Q: What is the target, and what is the starting design?

A: The target is diphthamide biosynthesis protein 4 from Kickxellaceae, possibly a single domain of it, and the binder is an 87-residue minibinder.

Target: MSSTTDYYSILGVPAAATHEEIKRAYYRLSRQEFHQLSMAWETLGDAVRRKQYDQMRTQSQNRARGVVQDEVDLDDMDFDEDTLVYSYPCRCSGQYSIGEADLEAGRDMAPCSDCSLKVRVLYEVAEDDE

Starting binder: SPETYRFRIPREDQARLQSSPLEGRRIARKFLRERGLKKKFRSLRRSRDENGNIVFRLTDTDGNEYVMIFEPRGDYLYATLIIFPNQ

Structure prediction before any mutation:
Amino acid sequence: MSSTTDYYSILGVPAAATHEEIKRAYYRLSRQEFHQLSMAWETLGDAVRRKQYDQMRTQSQNRARGVVQDEVDLDDMDFDEDTLVYSYPCRCSGQYSIGEADLEAGRDMAPCSDCSLKVRVLYEVAEDDE
Amino acid sequence: SPETYRFRIPREDQARLQSSPLEGRRIARKFLRERGLKKKFRSLRRSRDENGNIVFRLTDTDGNEYVMIFEPRGDYLYATLIIFPNQ
Repeated sequence: MSSTTDYYSILGVPAAATHEEIKRAYYRLSRQEFHQLSMAWETLGDAVRRKQYDQMRTQSQNRARGVVQDEVDLDDMDFDEDTLVYSYPCRCSGQYSIGEADLEAGRDMAPCSDCSLKVRVLYEVAEDDE
Repeated sequence: SPETYRFRIPREDQARLQSSPLEGRRIARKFLRERGLKKKFRSLRRSRDENGNIVFRLTDTDGNEYVMIFEPRGDYLYATLIIFPNQ
């Protein structure tokens, strides 16, 4: 496993820690990590429990994104040249909308005009070549 | 076989081409939809040629490649769009 965090940070000890302090931190953290690994295996190692976990995980991610229901490709949205607004129909008969200025600012959430739903707009930005 | 198209865009759009990561994509989208083509773009790269002209390179989900070159010409930009169809 490649880590972007140094080993002292992983153990929660200072770089000046003694051998015994490092050893104690390792044993404490190993016990904690083994418990987490055991729980992960008990869930993901069984096909039925894994399915239930994936369903719950998807629902939790959706709630964490607020009321986001779907993703839409920017190229599937209609574009109004006069207003510079992209739109996509909502199930509620309103429209999801996002302006070109919002996209240029790095925003990717398009709210509906008539309800509380939002969609995440998927798009690629230009990368500069060297 | 590659297809080449040329068209004019307003000179004031040059600033947006330089600052906006989306402008080249918007122009390509508009050009294709005016001709009845709907494409989903897969990748987008912006660069400059040896004369400092802005160049956009795109691909779409059908495997076509697009190269757009924007050359300043007095009061407009002269756009060249080259389409390399997926064979």

Q: What is the site like?

A: It is strongly acidic. Target helices supply Asp75, Asp76, Glu100 and Glu104, and a strand and neighboring loops run from Leu122 to Glu130. The target's Leu74, Phe79, Leu103, Tyr123 and Val125 offer nonpolar surface. All structures and binding outcomes here come from computer models, not measurements.

Q: True or false: Ser43→Asn, in the binder's second strand, strengthens predicted binding.

A: True, predicted binding improves. The starting design has no reliable placement on the target, whereas Asn43 makes a backbone hydrogen bond to target Glu124. That bond alone does not explain the preference for asparagine. This variant becomes the running best.

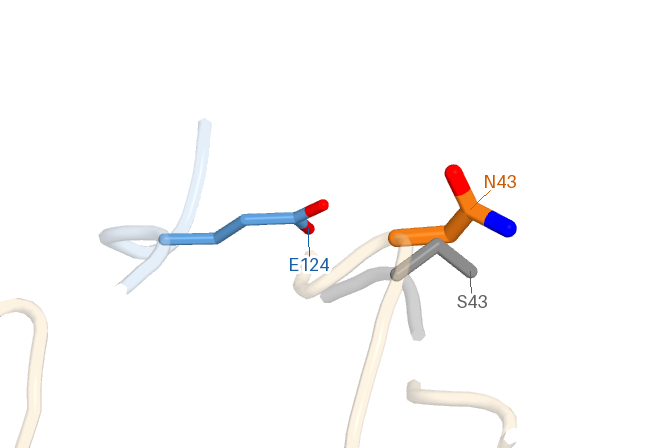
Ser43→Asn beside target Glu124, with the old side chain gray, the new one orange and target residues blue. In every panel, a dashed line is a polar contact in that particular model; the text goes by what most predictions agree on, which may be fewer bonds.

Q: Will Arg25→Trp in the second helix, with Arg46→Lys in the second strand, let the binder engage the target more strongly?

A: No, the prediction is far weaker, and the binder's position becomes uncertain. In the running best, Arg25 touches target Leu74, forms a salt bridge with Asp75 and hydrogen-bonds to Tyr86. Arg46 pairs its backbone with target Glu127 and Asp129 and bridges to Asp128. This round cannot separate the two substitutions.

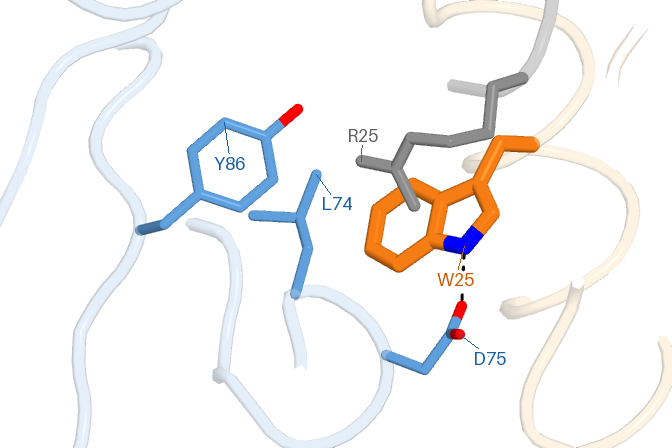
Arg25→Trp with target Leu74, Asp75 and Tyr86.

Q: How should Arg25→Trp alone rank against the running best?

A: Below it in the prediction, again without a dependable binding position. Tryptophan cannot replace the salt bridge to target Asp75, which this version of the binder seems to need.

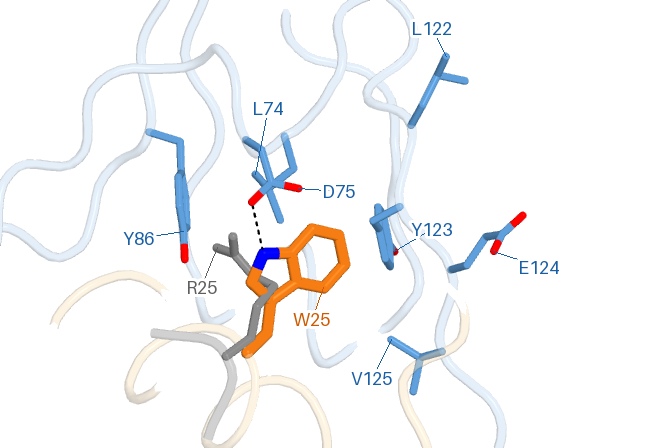
Arg25→Trp with target Leu74, Asp75, Tyr86 and Leu122 through Val125.

Q: True or false: Thr4→Val, in the first strand, strengthens predicted binding.

A: False; it is essentially unchanged. Neither side chain keeps a contact with the target, so swapping a hydroxyl for a methyl probably matters little. Thr4 stays.

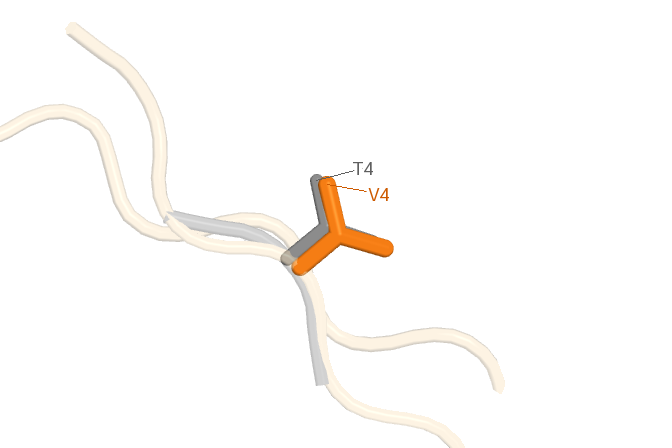
Thr4→Val, with no target residue near enough to draw.

Q: Will Arg25→Trp, Asn43→Ser and Leu44→Val together make the binder engage more strongly?

A: Yes, far more strongly in the model, and this becomes the running best. Trp25 gives up arginine's salt bridge and its bond to target Tyr86, but lies against Leu74, Asp75 and Tyr123 and hydrogen-bonds to Asp75. The restored Ser43 rests on target Glu124 in place of asparagine's backbone bond.

The second strand also shifts. Where Leu44 touches target Ala126 and pairs with Glu127, Val44 pairs with Glu124 and Ala126 and sits against Val125. Binder Pro21 lets go of target Ala126, Arg26 trades target Glu81 for Tyr86 and Glu100, and Arg29 bonds to the backbone of target Asp75. Valine suits strands, and the new alignment may be what accommodates tryptophan, but no single substitution can take the credit.

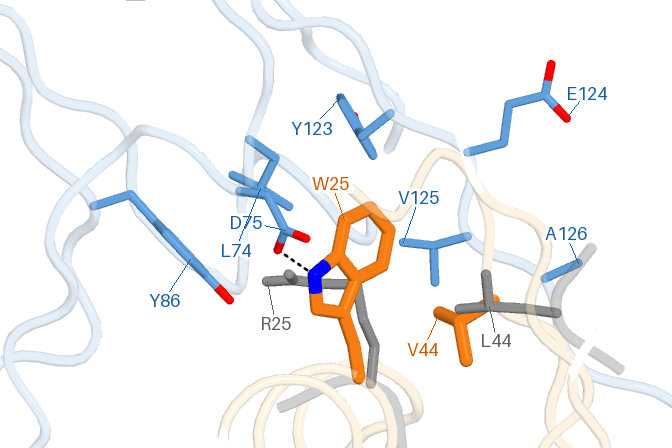
Arg25→Trp and Leu44→Val with target Leu74, Asp75, Tyr86 and Tyr123 through Ala126.

Q: Where should Ile9→Ala, in the first strand, rank against the running best?

A: Level with it, by prediction. Position 9 has no lasting target contact at either size, and Ile9 is retained.

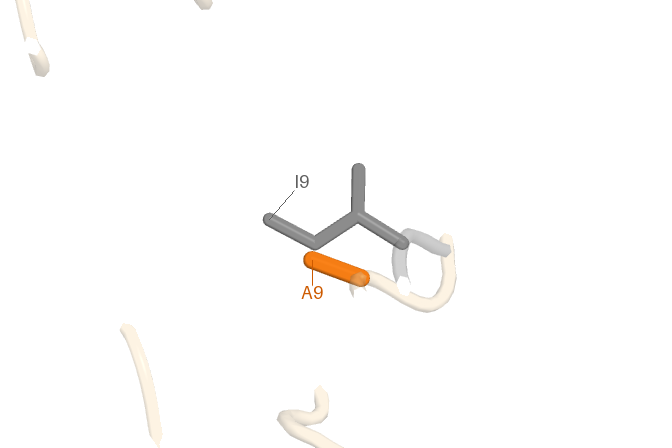
Ile9→Ala, with no target residue within drawing range.

Q: True or false: Arg48→Lys, in the second strand, strengthens predicted binding.

A: False; it stays about the same. Both positive side chains only graze target Glu130, so there seems little to gain or lose. Arg48 stays.

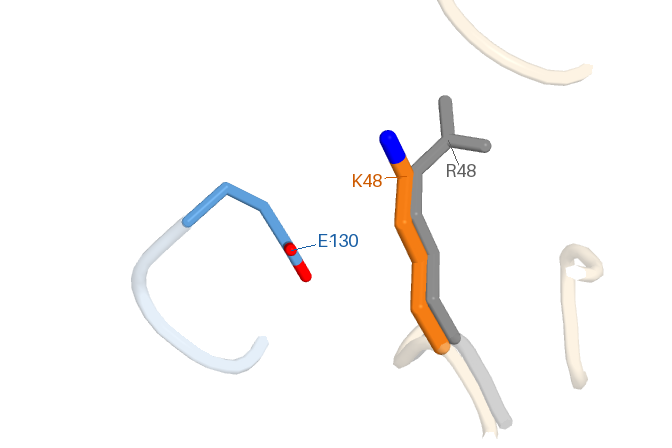
Arg48→Lys near target Glu130.

Q: Will Phe41→Ser, in the loop before the second strand, and Val44→Pro give stronger engagement?

A: No, predicted binding is far weaker, with no trustworthy placement. Phe41 has a backbone hydrogen bond to target Asp75, and Val44 pairs with target Glu124 and Ala126. Proline lacks the amide hydrogen that this pairing needs, making it a likely culprit, though losing the phenyl ring may also contribute.

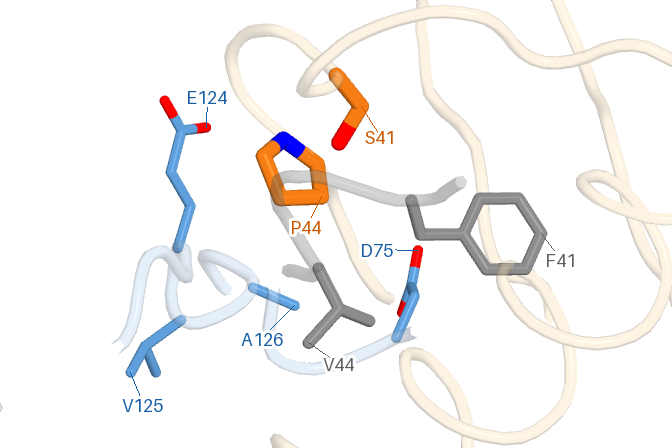
Val44→Pro and Phe41→Ser with target Asp75, Glu124, Val125 and Ala126.

Q: How should Pro21→Phe, in the second helix, plus Arg48→Glu rank against the running best?

A: Far below it in the prediction, and the binder docks differently. Pro21 sits on target Val125, whereas Phe21 reaches Leu74, Glu100, Leu103, Glu104 and Tyr123, with a backbone bond to Glu100. Glu48 loses the faint touch on target Glu130. The ring may force a poorer arrangement, and the added acid may be repelled.

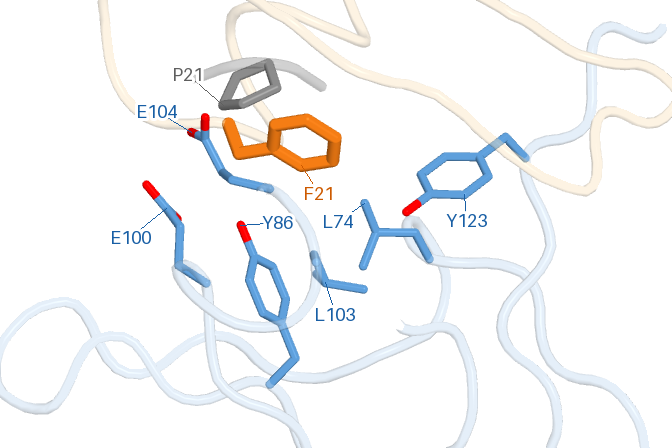
Pro21→Phe, with the old binder laid onto the new pose, among target Leu74, Tyr86, Glu100, Leu103, Glu104 and Tyr123.

Q: True or false: Leu22→Tyr and Arg26→Met in the second helix, with Lys40→Arg in the loop, strengthen predicted binding.

A: False; it gets far weaker, and the model cannot settle on a complex. Leu22 normally fits against target Leu103 and Val125. Arg26 engages target Phe79, Tyr86 and Glu100, and Lys40 bridges to target Asp73 and Asp76. Tyrosine may crowd its spot and methionine cannot form a salt bridge, but the effects are entangled.

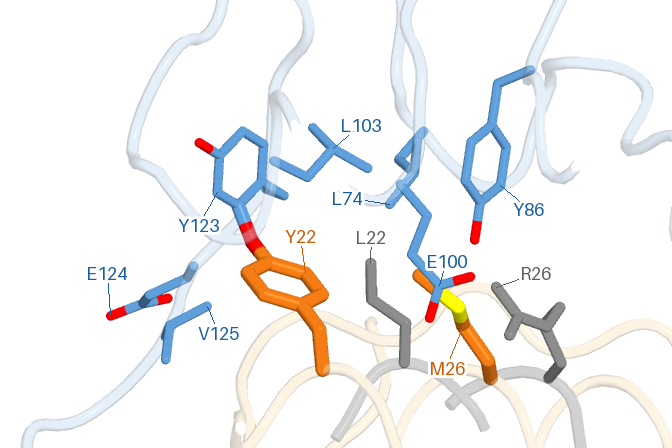
Leu22→Tyr and Arg26→Met with target Tyr86, Glu100, Leu103, Tyr123 and Val125.

Q: Will Arg48→Val let the binder engage more strongly?

A: No, about as strongly in the model. The glancing contact with target Glu130 disappears at no evident cost, suggesting that positive charge is dispensable here. The running best is unchanged.

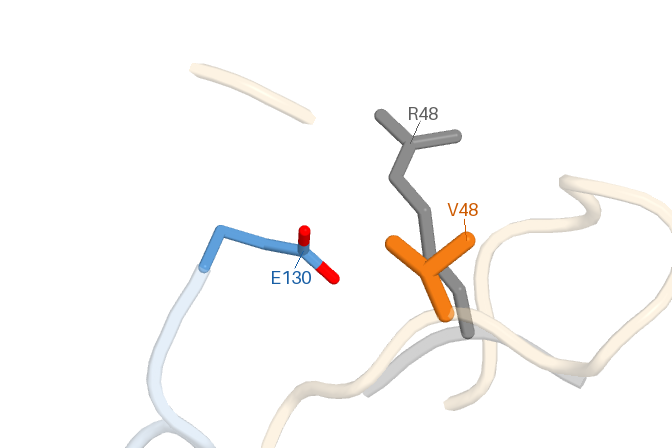
Arg48→Val near target Glu130.

Q: Where should Arg42→Lys, in the second strand, rank against the running best?

A: Below it, as predicted binding weakens. Lysine keeps the backbone pairing with target Glu124 but loses arginine's salt bridge to Asp73 and its contact with Leu122. The charge is the same, so arginine's reach and broad, flat tip probably matter.

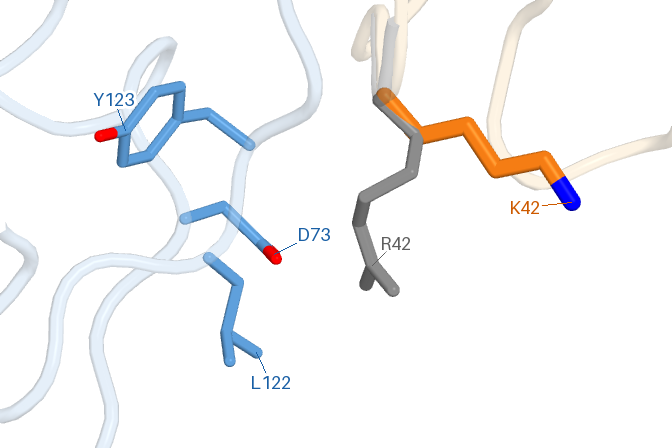
Arg42→Lys with target Asp73, Leu122 and Tyr123.

Q: True or false: Phe41→Leu with Arg42→Gln strengthens predicted binding.

A: False; it gets weaker. Leu41 preserves the backbone bond to target Asp75 and adds contact with that residue. Gln42, like lysine, holds target Glu124 but misses Asp73 and Leu122. The repeated loss points toward position 42, without clearing Leu41.

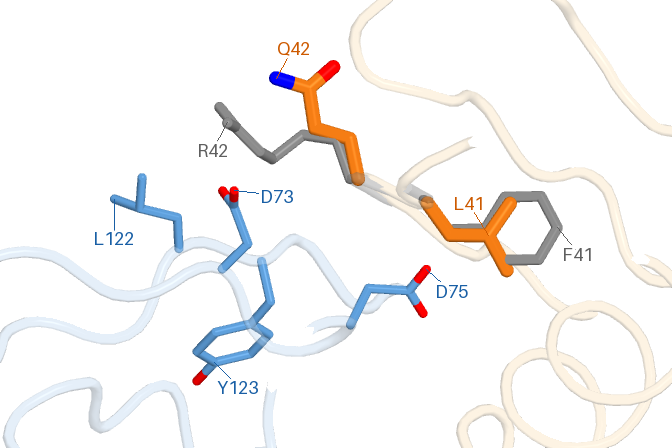
Arg42→Gln and Phe41→Leu with target Asp73, Asp75, Leu122 and Tyr123.

Q: Will Trp25→Arg and Ser43→Glu make the binder engage more strongly?

A: No, far less strongly in the model. Arg25 bridges to target Asp75 and bonds to the Glu124 backbone, but tryptophan's packing against Leu74 and Tyr123 is gone. Glu43 loses serine's contact with target Glu124, perhaps through repulsion. Nearby contacts rearrange too: binder Leu22 moves from target Val125 to Tyr123, and Arg26 releases target Tyr86. Either substitution could drive this.

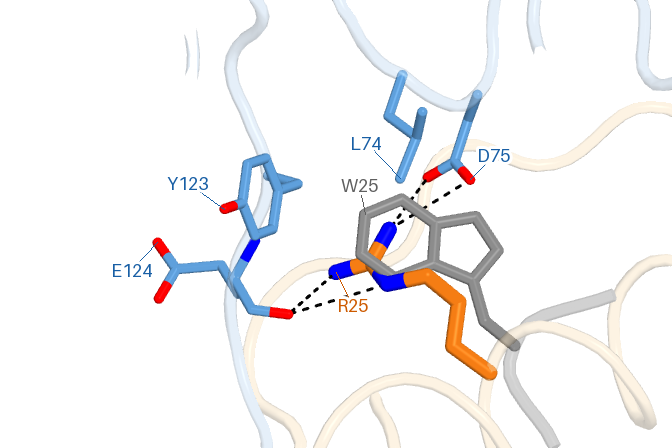
Trp25→Arg with target Leu74, Asp75, Tyr123 and Glu124.

Q: How should Glu23→Phe, in the second helix, plus Arg46→Lys rank against the running best?

A: Above it in the prediction, so both carry forward. Glu23 puts a negative charge close to target Glu100, while neutral Phe23 only brushes it. Lys46 keeps arginine's backbone pairing with target Ala126 and Asp128 and its salt bridge to Glu127, and adds packing on Glu127. Binder Arg16 gains a salt bridge to target Glu100, while Leu22 and Pro21 gain contact with target Glu100 and Glu127, respectively. Relief of repulsion is a plausible reason, though neither substitution is tested alone.

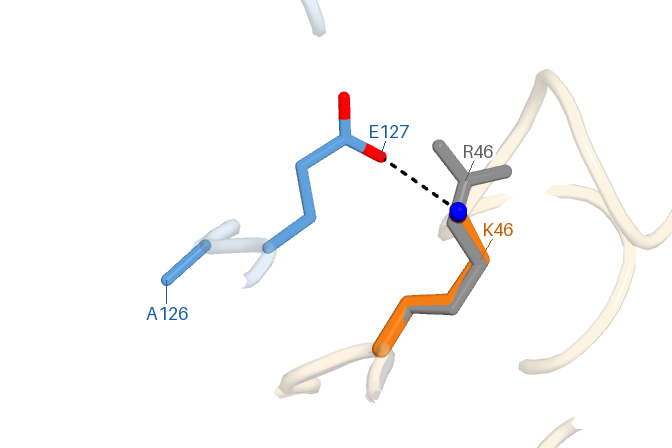
Arg46→Lys, with the old binder laid onto the new pose, beside target Ala126 and Glu127.

Q: True or false: Phe23→Asp and Arg29→Lys, both in the second helix, strengthen predicted binding.

A: False; it weakens. Lys29 reproduces arginine's packing, salt bridge and hydrogen bond at target Asp75. Asp23, however, returns an acid to the vicinity of target Glu100. Binder Arg16 loses its bridge there, and Leu22 loses hold of target Glu104. Repulsion looks the likelier cause.

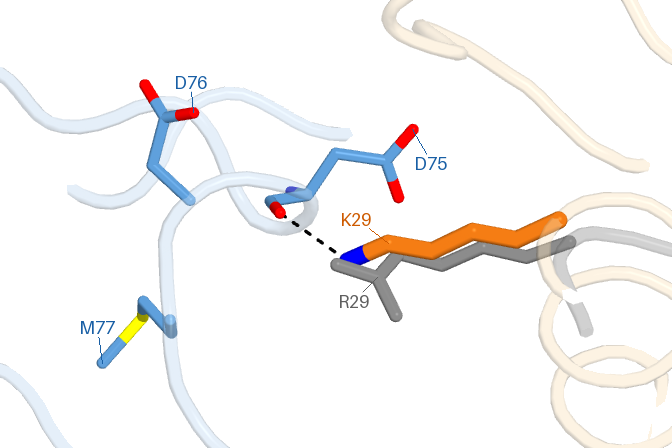
Arg29→Lys with target Asp75, Asp76 and Met77.

Q: Will Leu22→Phe give stronger engagement?

A: No, predicted binding is weaker. The ring keeps leucine's contacts with target Glu100, Leu103, Glu104 and Val125 and adds Leu74 and Tyr123, but the backbone bond to Glu104 goes. Target Glu100 gains a hydrogen bond from binder Ser20 and loses its bridge to Arg16. The extra bulk may nudge the helix out of position, which would also fit the round with Tyr22.

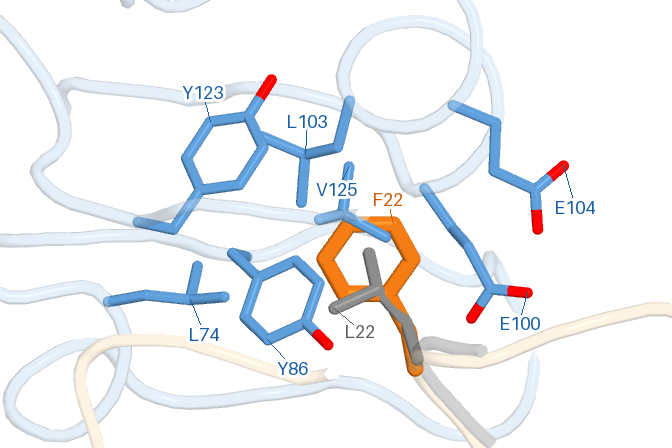
Leu22→Phe among target Leu74, Glu100, Leu103, Glu104, Tyr123 and Val125.

Q: Where should Val44→Ile rank against the running best?

A: Level with it in the model. Isoleucine, also branched and suited to strands, keeps the pairing with target Glu124 and Ala126 and the contact with Val125. Binder Lys40 loses some packing on target Asp73, with no apparent penalty. Val44 stays.

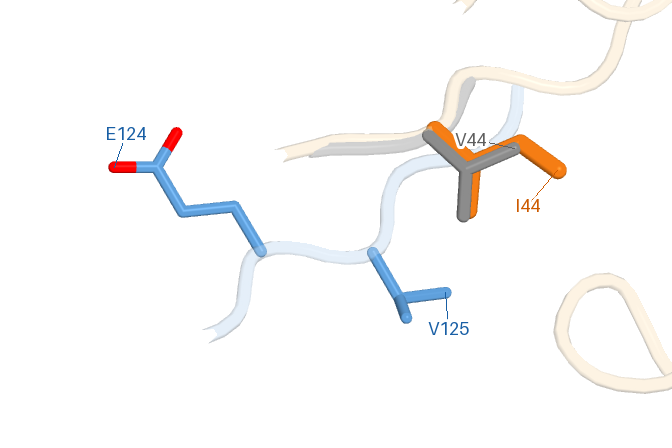
Val44→Ile with target Glu124 and Val125.

Q: True or false: Arg26→Trp strengthens predicted binding.

A: False; it gets weaker. Tryptophan still touches target Phe79 and reaches Glu81, but forfeits the hydrogen bond to Tyr86 and the salt bridge to Glu100. A new bond from binder Ser20 to target Glu100 apparently cannot compensate. Arginine's polar tip seems important, consistent with the round containing Met26.

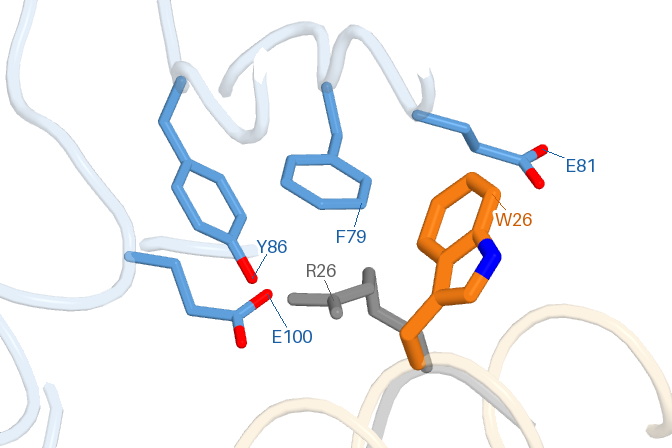
Arg26→Trp with target Phe79, Glu81, Tyr86 and Glu100.

Q: Which design is best overall?

A: The one carrying Glu23→Phe, Arg25→Trp, Leu44→Val and Arg46→Lys, with Ser43 restored. It is predicted to bind far better than the start, and its interface is modeled with confidence.

Final binder: SPETYRFRIPREDQARLQSSPLFGWRIARKFLRERGLKKKFRSVRKSRDENGNIVFRLTDTDGNEYVMIFEPRGDYLYATLIIFPNQ

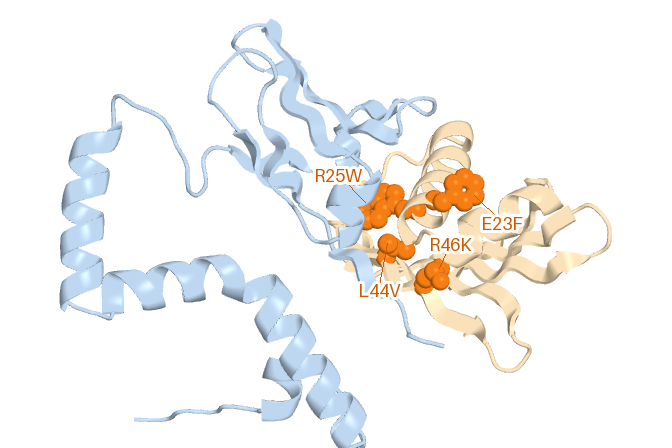
The whole final complex, with the target pale blue, the binder pale orange and side chains that differ from the start as orange spheres.

Q: What does this target want from a binder?

A: The predictions favor a strand that pairs with the target's backbone from Glu124 to Asp128, through binder positions 42, 44 and 46, with valine or isoleucine at 44. Beside it, they favor a helix that covers the nonpolar surface: Pro21 and Leu22 on target Val125, and, given this strand alignment, Trp25 on target Leu74 and Tyr123.

Positive side chains meet the surrounding acids. Binder Arg16 and Arg26 reach target Glu100, Arg29 reaches Asp75, Lys40 and Arg42 share Asp73, Arg45 reaches Asp128, and Lys46 reaches Glu127. Single substitutions support arginine specifically at 26 and 42, while positions 4, 9 and 48 look tolerant.

The predictions disfavor an aromatic ring at 22, even though it touches more of the target. On less direct evidence from combined substitutions, they also argue against a bulky ring at 21, proline in the pairing strand, and acids at 23 or 43, where the binder faces the target's own negative charge.